# Designing a minibinder against peptide deformylase

A cysteine is the most distinctive residue of this site on peptide deformylase, where it holds the catalytic metal the enzyme uses to remove formyl groups from new proteins. The binder was a 67-residue miniprotein. All structures and binding outcomes here were computed, and none was measured.

Target sequence: MSQIRTIGDDVLRNTSDQVTVFDSSIDDLYTEMSTAMYENAGVGLAAPQIGISKSVIVIDDNKTACMMINPKITWWSIEKVNFNEGCLSVPGQHGVISRPRSIKVKFQTKKGKFKHWKLDGLKARVVQHEIDHLKGILFVDYL

Starting binder: DIEKFRAMSKDDQELLLRMLTLAAEKLERQGVDPNEVIPVNFGGGVIPEPISLSRINEMIEQYEKEL

Computed backbone of the complex, before any changes:
């Protein structure tokens, strides 16, 4: 079982590498990340949180893990909302973070196919939080 | 609180309920005292206050009725 890396671990501060090869190792990564996310009661996880410096996140989407590879926010709303965030990688801490209410995100599937989603509310917040991990940003950086 | 939950969109209500359900399942696997108030930290989301497993289960039951 993959251990969640916590604040102080350098991998959480690196910029994650883009995925350029879409082979069976992606299926292994999906299984590892989704298992780690749900076993830790999460609805989002970024690969650096399990020590893998790749530009990959998973989120809960209708009770199924959805992998987003090389995700990039391409649009965000002017409207921002406040929400009290926490993170598996920053145990014992939480804080109110202002983020855009809505985003458009471009990403690749496990097969390398591009997708574009518009997300609102809590799901948009989860995706923004996880994409920050890929940039080495933790939510406490905004406090 | 139920009033804040009622004001959320349907999608947000479902995701919050999902977060609570996952937390309850984890705490049950860990064998925690249902009445012990502990900090709960969700990946990608939060219930920020220390809370007991019994309180989480009450919220799940209450919120499921709203859906």
């Amino acid at each position: 079982m993959s251990q969640i890396r916590t604040i102080g671990d350098d991998v959480l501060r690196n910029t994650s590498d883009q995925v350029t090869v879409f082979d069976s190792s992606i299926d292994d990564l999906y299984t590892e990340m989704s298992t780690a996310m749900y076993e830790n009661a999460g609805v989002g996880l970024a690969a650096p949180q399990i020590g893998i410096s790749k530009s990959v996140i998973v989120i809960d989407d209708n009770k199924t893990a959805c992998m987003m590879i090389n995700p990039k926010i391409t649009w965000w709303s002017i409207e921002k909302v406040n929400f009290n965030e926490g993170c598996l990688s920053v145990p014992g801490q939480h804080g109110v973070i202002s983020r855009p209410r809505s985003i458009k995100v471009k990403f690749q599937t496990k097969k390398g196919k591009f997708k574009h989603w518009k997300l609102d509310g809590l799901k948009a917040r989860v995706v923004q939080h996880e994409i920050d991990h890929l940039k080495g940003i933790l939510f406490v950086d905004y406090l | 609180d139920i009033e804040k939950f009622r004001a959320m969109s349907k999608d947000d209500q479902e995701l919050l309920l999902r977060m609570l359900t996952l937390a309850a399942e984890k705490l049950e696997r860990q064998g925690v005292d249902p009445n012990e108030v502990i900090p709960v930290n969700f990946g990608g989301g939060v219930i920020p206050e220390p809370i007991s497993l019994s309180r989480i289960n009450e919220m799940i039951e209450q919120y499921e009725k709203e859906l």

Initially, the binder's second helix ran along the target, from D12 at target L122 to R29 at target E39. A loop of three glycines, G43 to G45, entered the site between two binder strands. Each round was compared with the parent sequence, the best design up to that point. Substitutions always refer to the binder.

## 1. M8→L and A23→S

Loop residue M8 grazed target L122, and A23 in the second helix grazed target A41. Predicted binding was essentially unchanged, and the parent sequence stayed. L8 made no lasting contact, S23 still only brushed target A41, and binder P48 lost touch with target N84 and H94. Both substituted positions appeared peripheral.

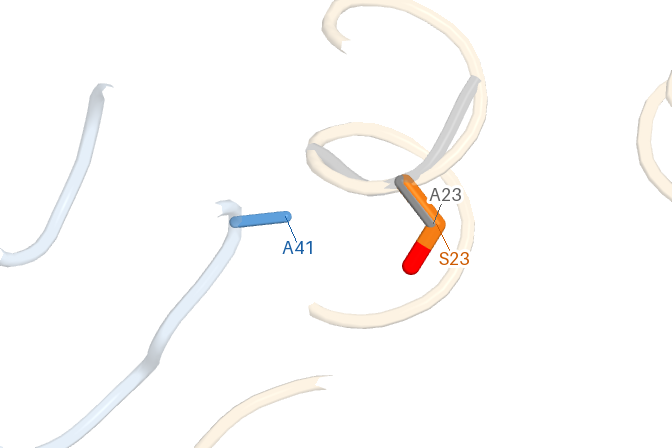
A23→S beside target A41, with the old side chain gray, the new one orange and target residues blue, as in all close-ups. Each close-up shows one of several predicted models, with close polar atoms joined by dashes; the discussion ignores those that don't recur across predictions.

## 2. D12→M and G44→P

Helical D12 rested against target G121 and L122 and hydrogen-bonded to the L122 backbone, while binder G44 lightly touched target G44, G86, V126, H129 and E130. Predicted binding fell sharply, and the pair was dropped. No reliable complex emerged. Methionine cannot replace a carboxylate's hydrogen bond, and proline restricts a loop, so either could have been responsible.

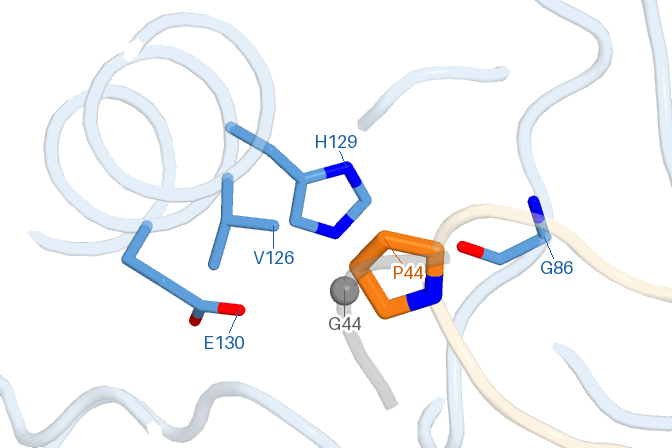
G44→P with target G86, V126, H129 and E130.

## 3. R18→Q and G43→P

R18, in the helix, formed a salt bridge with target D60 and lay against target K63. Loop residue G43 made backbone hydrogen bonds with target V43 and G44. This pair was expected to reduce affinity greatly and was discarded. The binder could not be placed with confidence, perhaps because glutamine lacks the charge and proline lacks a backbone NH.

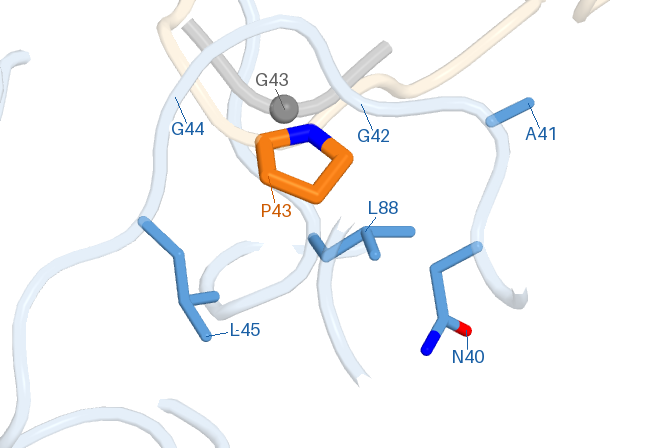
G43→P with target N40, A41, G42, G44, L45 and L88.

## 4. L22→A and G44→W

Helical L22 leaned on target Y38 and A41, and binder G44 had only glancing contacts. Predicted binding was much reduced, so the parent sequence stood. A22 no longer reached target Y38. W44 met target V43, E85, R125, V126 and H129, but binder G43 lost its backbone bond to target V43. The bulky ring may have gained contacts at the cost of displacing the loop.

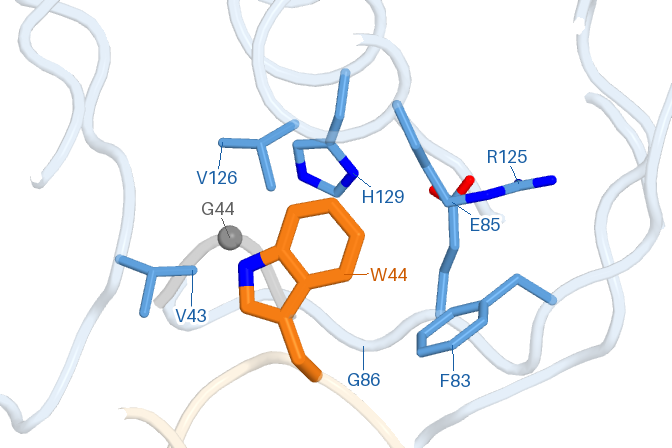
G44→W, with the old binder laid onto the new pose, among target V43, F83, E85, G86, R125, V126 and H129.

## 5. P39→W and P48→V

P39, in the first strand, had no stable target contact, while P48 in the second touched target N84 and H94. Predicted binding improved, and this variant became the parent sequence. W39 and V48 both met target H94, and V48 formed backbone hydrogen bonds with target N84, although binder R29 lost its bond to target E39. Replacing proline frees a backbone NH for strand pairing, and tryptophan offers histidine a broad face. Either or both may have helped.

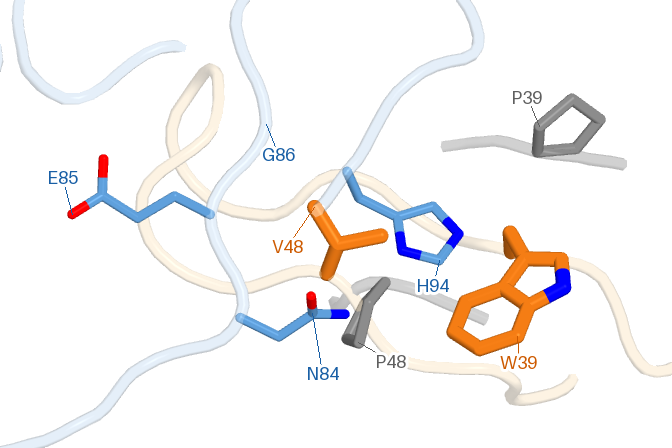
P48→V and P39→W with target N84, E85, G86 and H94.

## 6. N41→K and I60→V

N41, in the first strand, skimmed target G86 and C87, the metal-binding cysteine. I60, in the third helix, had no persistent contact. The substitutions were expected to enhance affinity, and both were carried forward. K41 hydrogen-bonded to the backbone of target C87 and V90, and binder R29 regained target E39, while V60 stayed off the interface. Lysine's reach toward backbone carbonyls was a plausible cause, though it was not isolated.

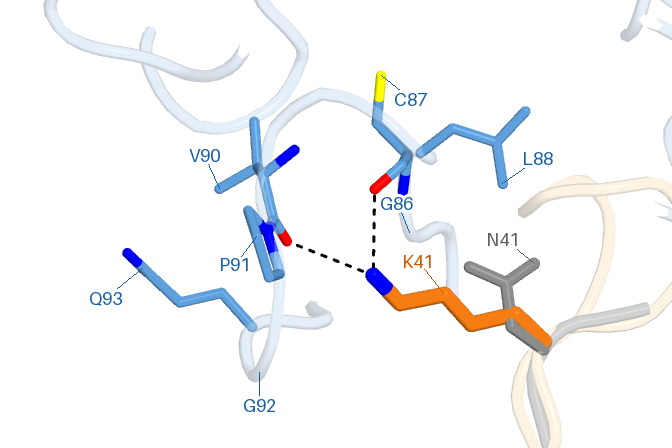
N41→K with target G86, C87, L88 and V90 through Q93.

## 7. L16→Y and V46→P

Helical L16 just reached target L122, and V46, in the second strand, now sat against target V126. Predicted binding was about the same, and neither substitution was kept. Y16 and binder I47 settled against target L122, while P46 preserved the contact with target V126. A compact nonpolar side chain seemed sufficient at position 46.

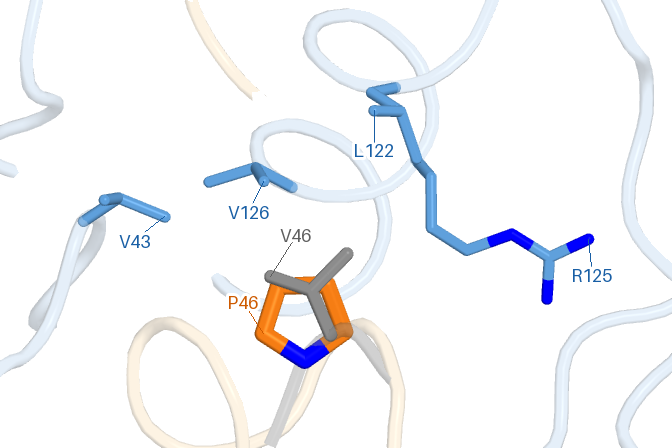
V46→P with target V43, L122, R125 and V126.

## 8. V46→Y and V48→T

V46 contacted target V126, and V48 paired with target N84 beside H94. A large reduction in predicted binding ruled this variant out. Y46 kept target V126, reached H129 and hydrogen-bonded to E130, but T48 had no lasting contact. The larger ring may have pulled the strand away from its pairing.

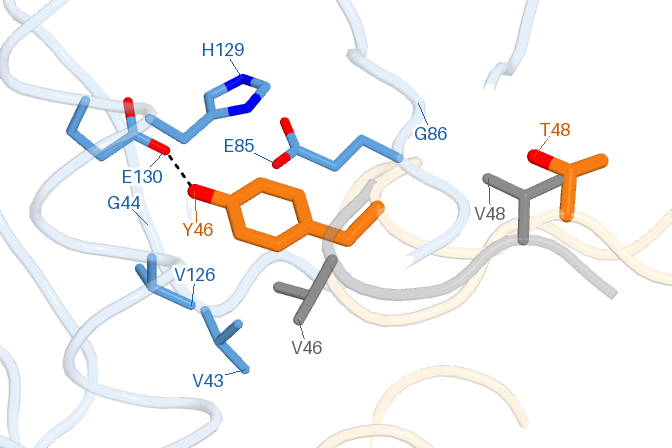
V46→Y and V48→T with target V43, G44, E85, G86, V126, H129 and E130.

## 9. K41→L and G45→P

K41 bonded to the backbone of target C87 and V90, and loop residue G45 to that of target G86. Predicted binding was severely reduced, and the parent sequence remained. The binding mode became uncertain. Each substitution removed a hydrogen-bond donor, which might explain the loss.

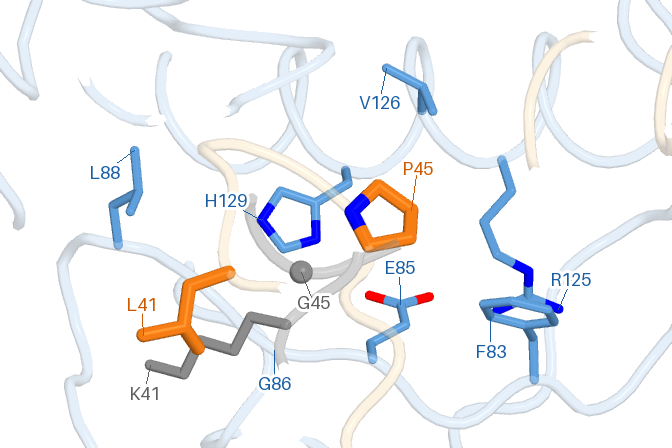
G45→P and K41→L with target F83, E85, G86, L88, R125, V126 and H129.

## 10. E14→K and F42→L

Neither E14 in the second helix nor F42 in the first strand consistently touched the target. Predicted binding was improved, making this the new parent sequence. K14 and L42 also stayed clear, while binder K41 came to lie against target C87 and lost its bond to target V90. These contacts did not explain the gain.

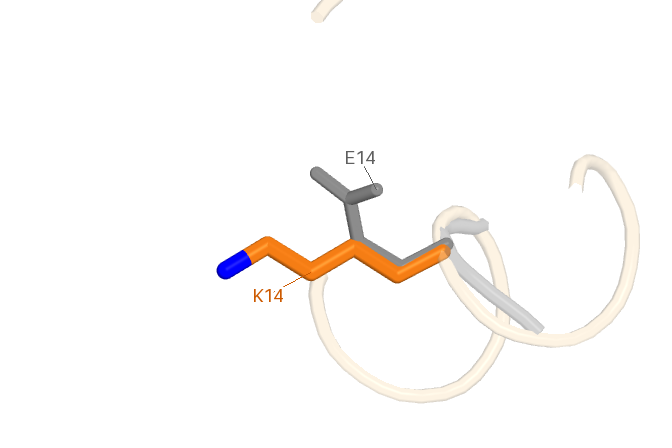
E14→K, with no target residue close enough to be drawn.

## 11. L15→M and G43→S

Helical L15 nestled among target V43, L122 and K123, and G43 bonded to the backbone of target V43. The pair was expected to reduce affinity substantially and was set aside. M15 kept the same partners and S43 still bonded to target V43, but binder K41 lost target C87 and binder R29 lost target E39. Even a small side chain may have shifted the loop, though methionine could also have contributed.

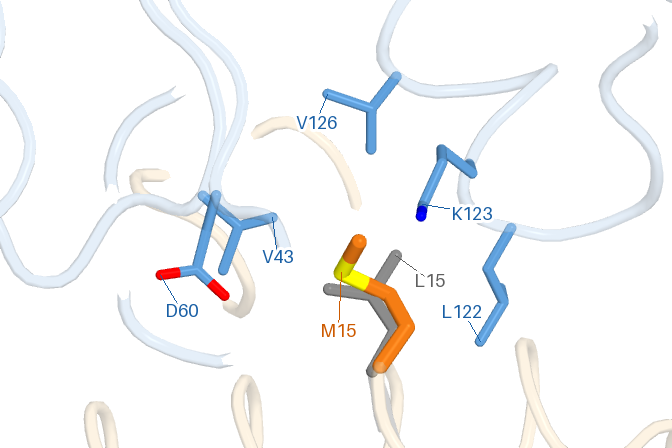
L15→M with target V43, D60, L122, K123 and V126.

## 12. V48→A and Q62→E

V48 paired with target N84 and touched H94, whereas Q62 in the third helix had no regular contact. Predicted binding was reduced, so neither was adopted. A48 retained both partners and E62 gained none, leaving no evident cause in the contacts. Alanine's weaker preference for strands was one possibility.

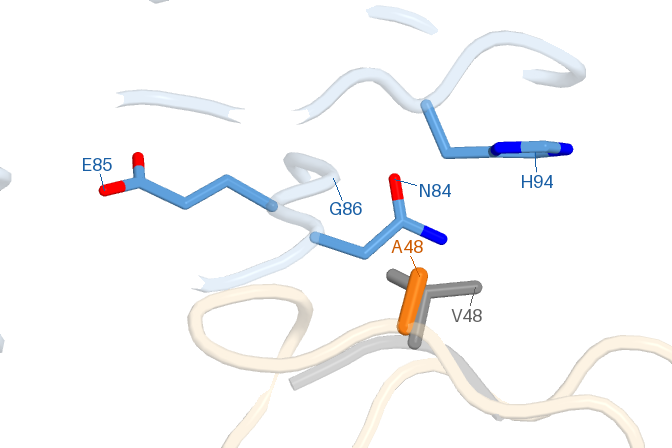
V48→A with target N84, E85, G86 and H94.

## 13. W39→Y and V48→E

Both strand residues contacted target H94, and V48 also bonded to target N84. These substitutions were expected to reduce affinity, and the parent sequence was retained. Y39 and E48 kept those contacts, but binder K41 lost its hydrogen bond to target C87. A smaller ring and a charged side chain may have covered the histidine less well.

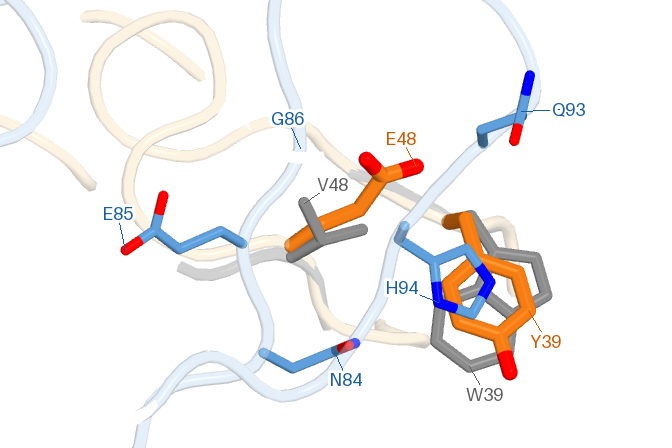
V48→E and W39→Y with target N84, E85, G86, Q93 and H94.

## 14. D12→Q and L22→F

Along the helix, D12 bonded to the backbone of target L122, and L22 met target Y38 and A41. Predicted binding dropped steeply, and the variant was abandoned. It yielded no trustworthy placement. Glutamine may have been a poor stand-in for the short carboxylate, or phenylalanine too bulky.

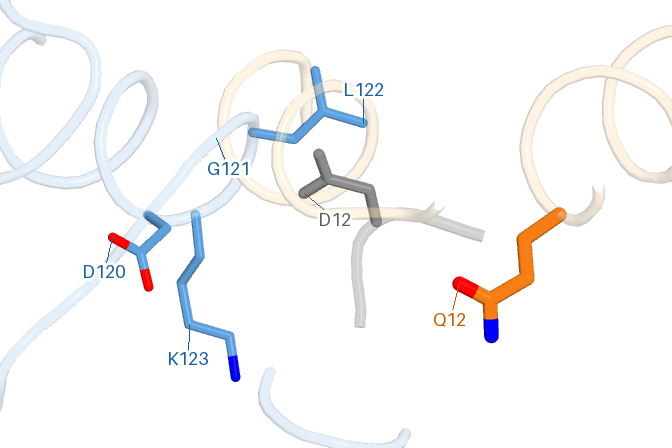
D12→Q, with the variant laid onto the earlier design's pose, beside target D120, G121, L122 and K123.

## 15. R18→Q and L22→I

R18 supplied the salt bridge to target D60, and L22 the contact with target Y38. Predicted binding was greatly reduced, and the parent sequence stayed. Q18 kept a hydrogen bond to target D60 without the charge pairing, and I22 touched only target A41. Binder K26 and R29 lost target A41 and E39, suggesting that this end of the helix had loosened.

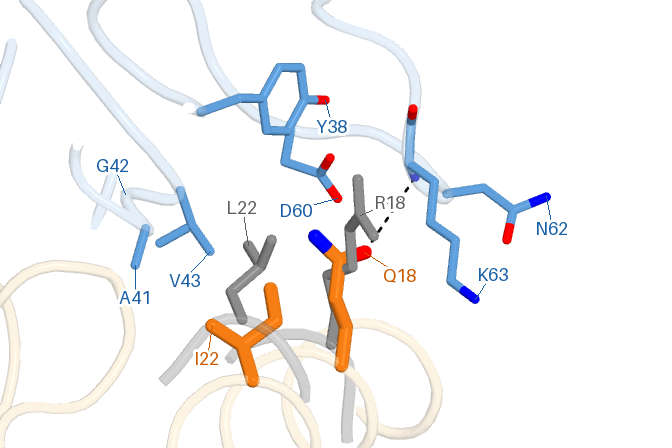
R18→Q and L22→I with target Y38, A41, G42, V43, D60, N62 and K63.

## 16. L15→R and R29→V

L15 occupied the patch formed by target V43, L122 and K123, and R29 bonded to the backbone of target E39. A large loss of affinity was expected, so both were rejected. No dependable complex was modelled. Arginine probably suited the largely nonpolar patch beside a lysine poorly, and valine could not supply R29's hydrogen bond.

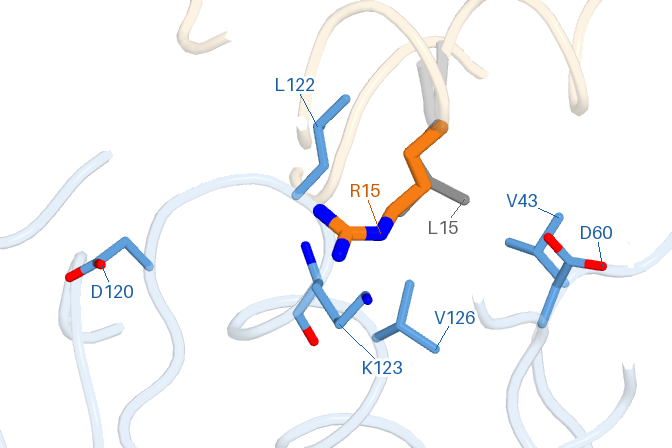
L15→R, with the variant laid onto the earlier design's pose, among target V43, D60, D120, L122, K123 and V126.

## 17. D12→F and V46→R

D12 held the backbone of target L122, and V46 rested on target V126. Predicted binding was far weaker, and the pair went no further. The binder's position was left unresolved. Phenylalanine removed a hydrogen-bond acceptor, and arginine may have put a positive charge too near target R125.

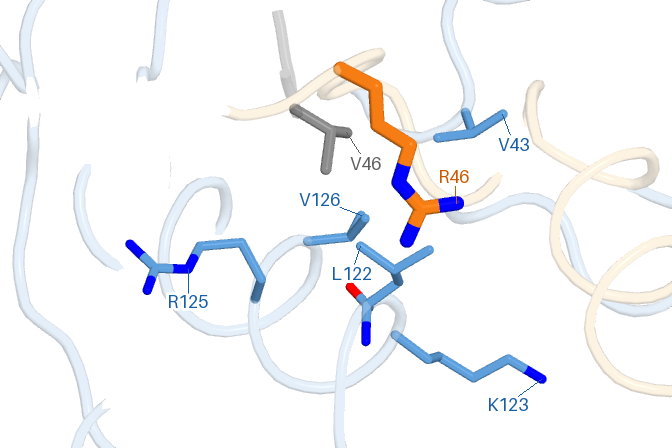
V46→R, with the variant laid onto the earlier design's pose, near target V43, L122, K123, R125 and V126.

## 18. D12→E and G45→N

D12 bonded to the backbone of target L122, and G45 to that of target G86. Predicted binding was markedly reduced, leaving the parent sequence in place. E12 kept the aspartate's contacts, while N45 exchanged target G86 for hydrogen bonds with target G44, Q49, L88, H129 and E130. The contacts offered no clear explanation, though burying an amide or lengthening the acid may have carried a cost.

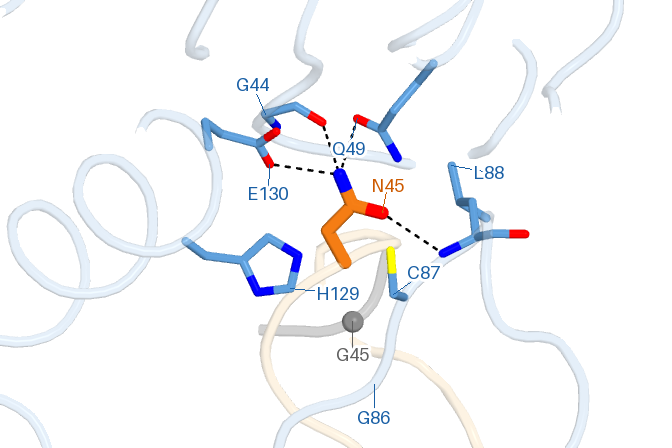
G45→N with target G44, Q49, G86, C87, L88, H129 and E130.

## The resulting design

The best design came from round 10 and carried E14→K, P39→W, N41→K, F42→L, P48→V and I60→V. Its predicted binding was much improved over the start, and its interface was modelled with confidence.

Final binder: DIEKFRAMSKDDQKLLLRMLTLAAEKLERQGVDPNEVIWVKLGGGVIVEPISLSRINEMVEQYEKEL

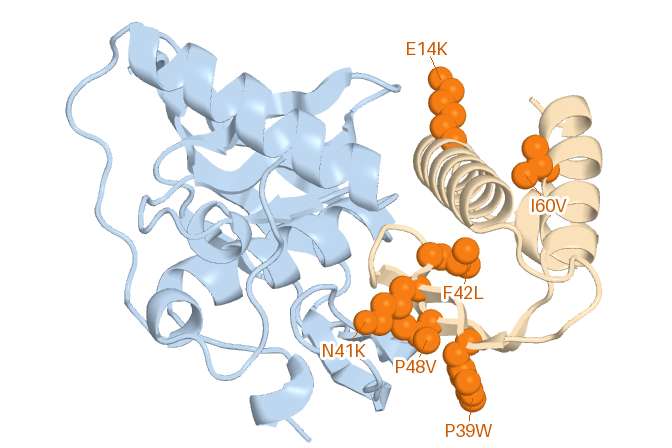
The final complex, with the target pale blue, the binder pale orange and side chains that differ from the start as orange spheres.

## What this target wants

The predictions favored an all-glycine loop at binder positions 43 to 45, bonding through its backbone to target A41, V43, G86 and L88. On the flanking strands they favored tryptophan at 39 against target H94, lysine at 41 reaching target C87, a compact nonpolar residue at 46 on target V126, and valine at 48 pairing with target N84.

Along the helix, they favored aspartate at 12 for the target L122 backbone, nonpolar L15 and M19 against target V43, arginine at 18 for target D60, and leucine at 22 for target Y38. Binder K26 and R29 completed the interface at target A41 and E39.

They argued against any side chain in the glycine loop, large residues at 46, and replacing D12, L15, R18 or L22. Extra contacts alone did not ensure better predicted binding. Because substitutions always came in pairs, each single-position preference remained an inference.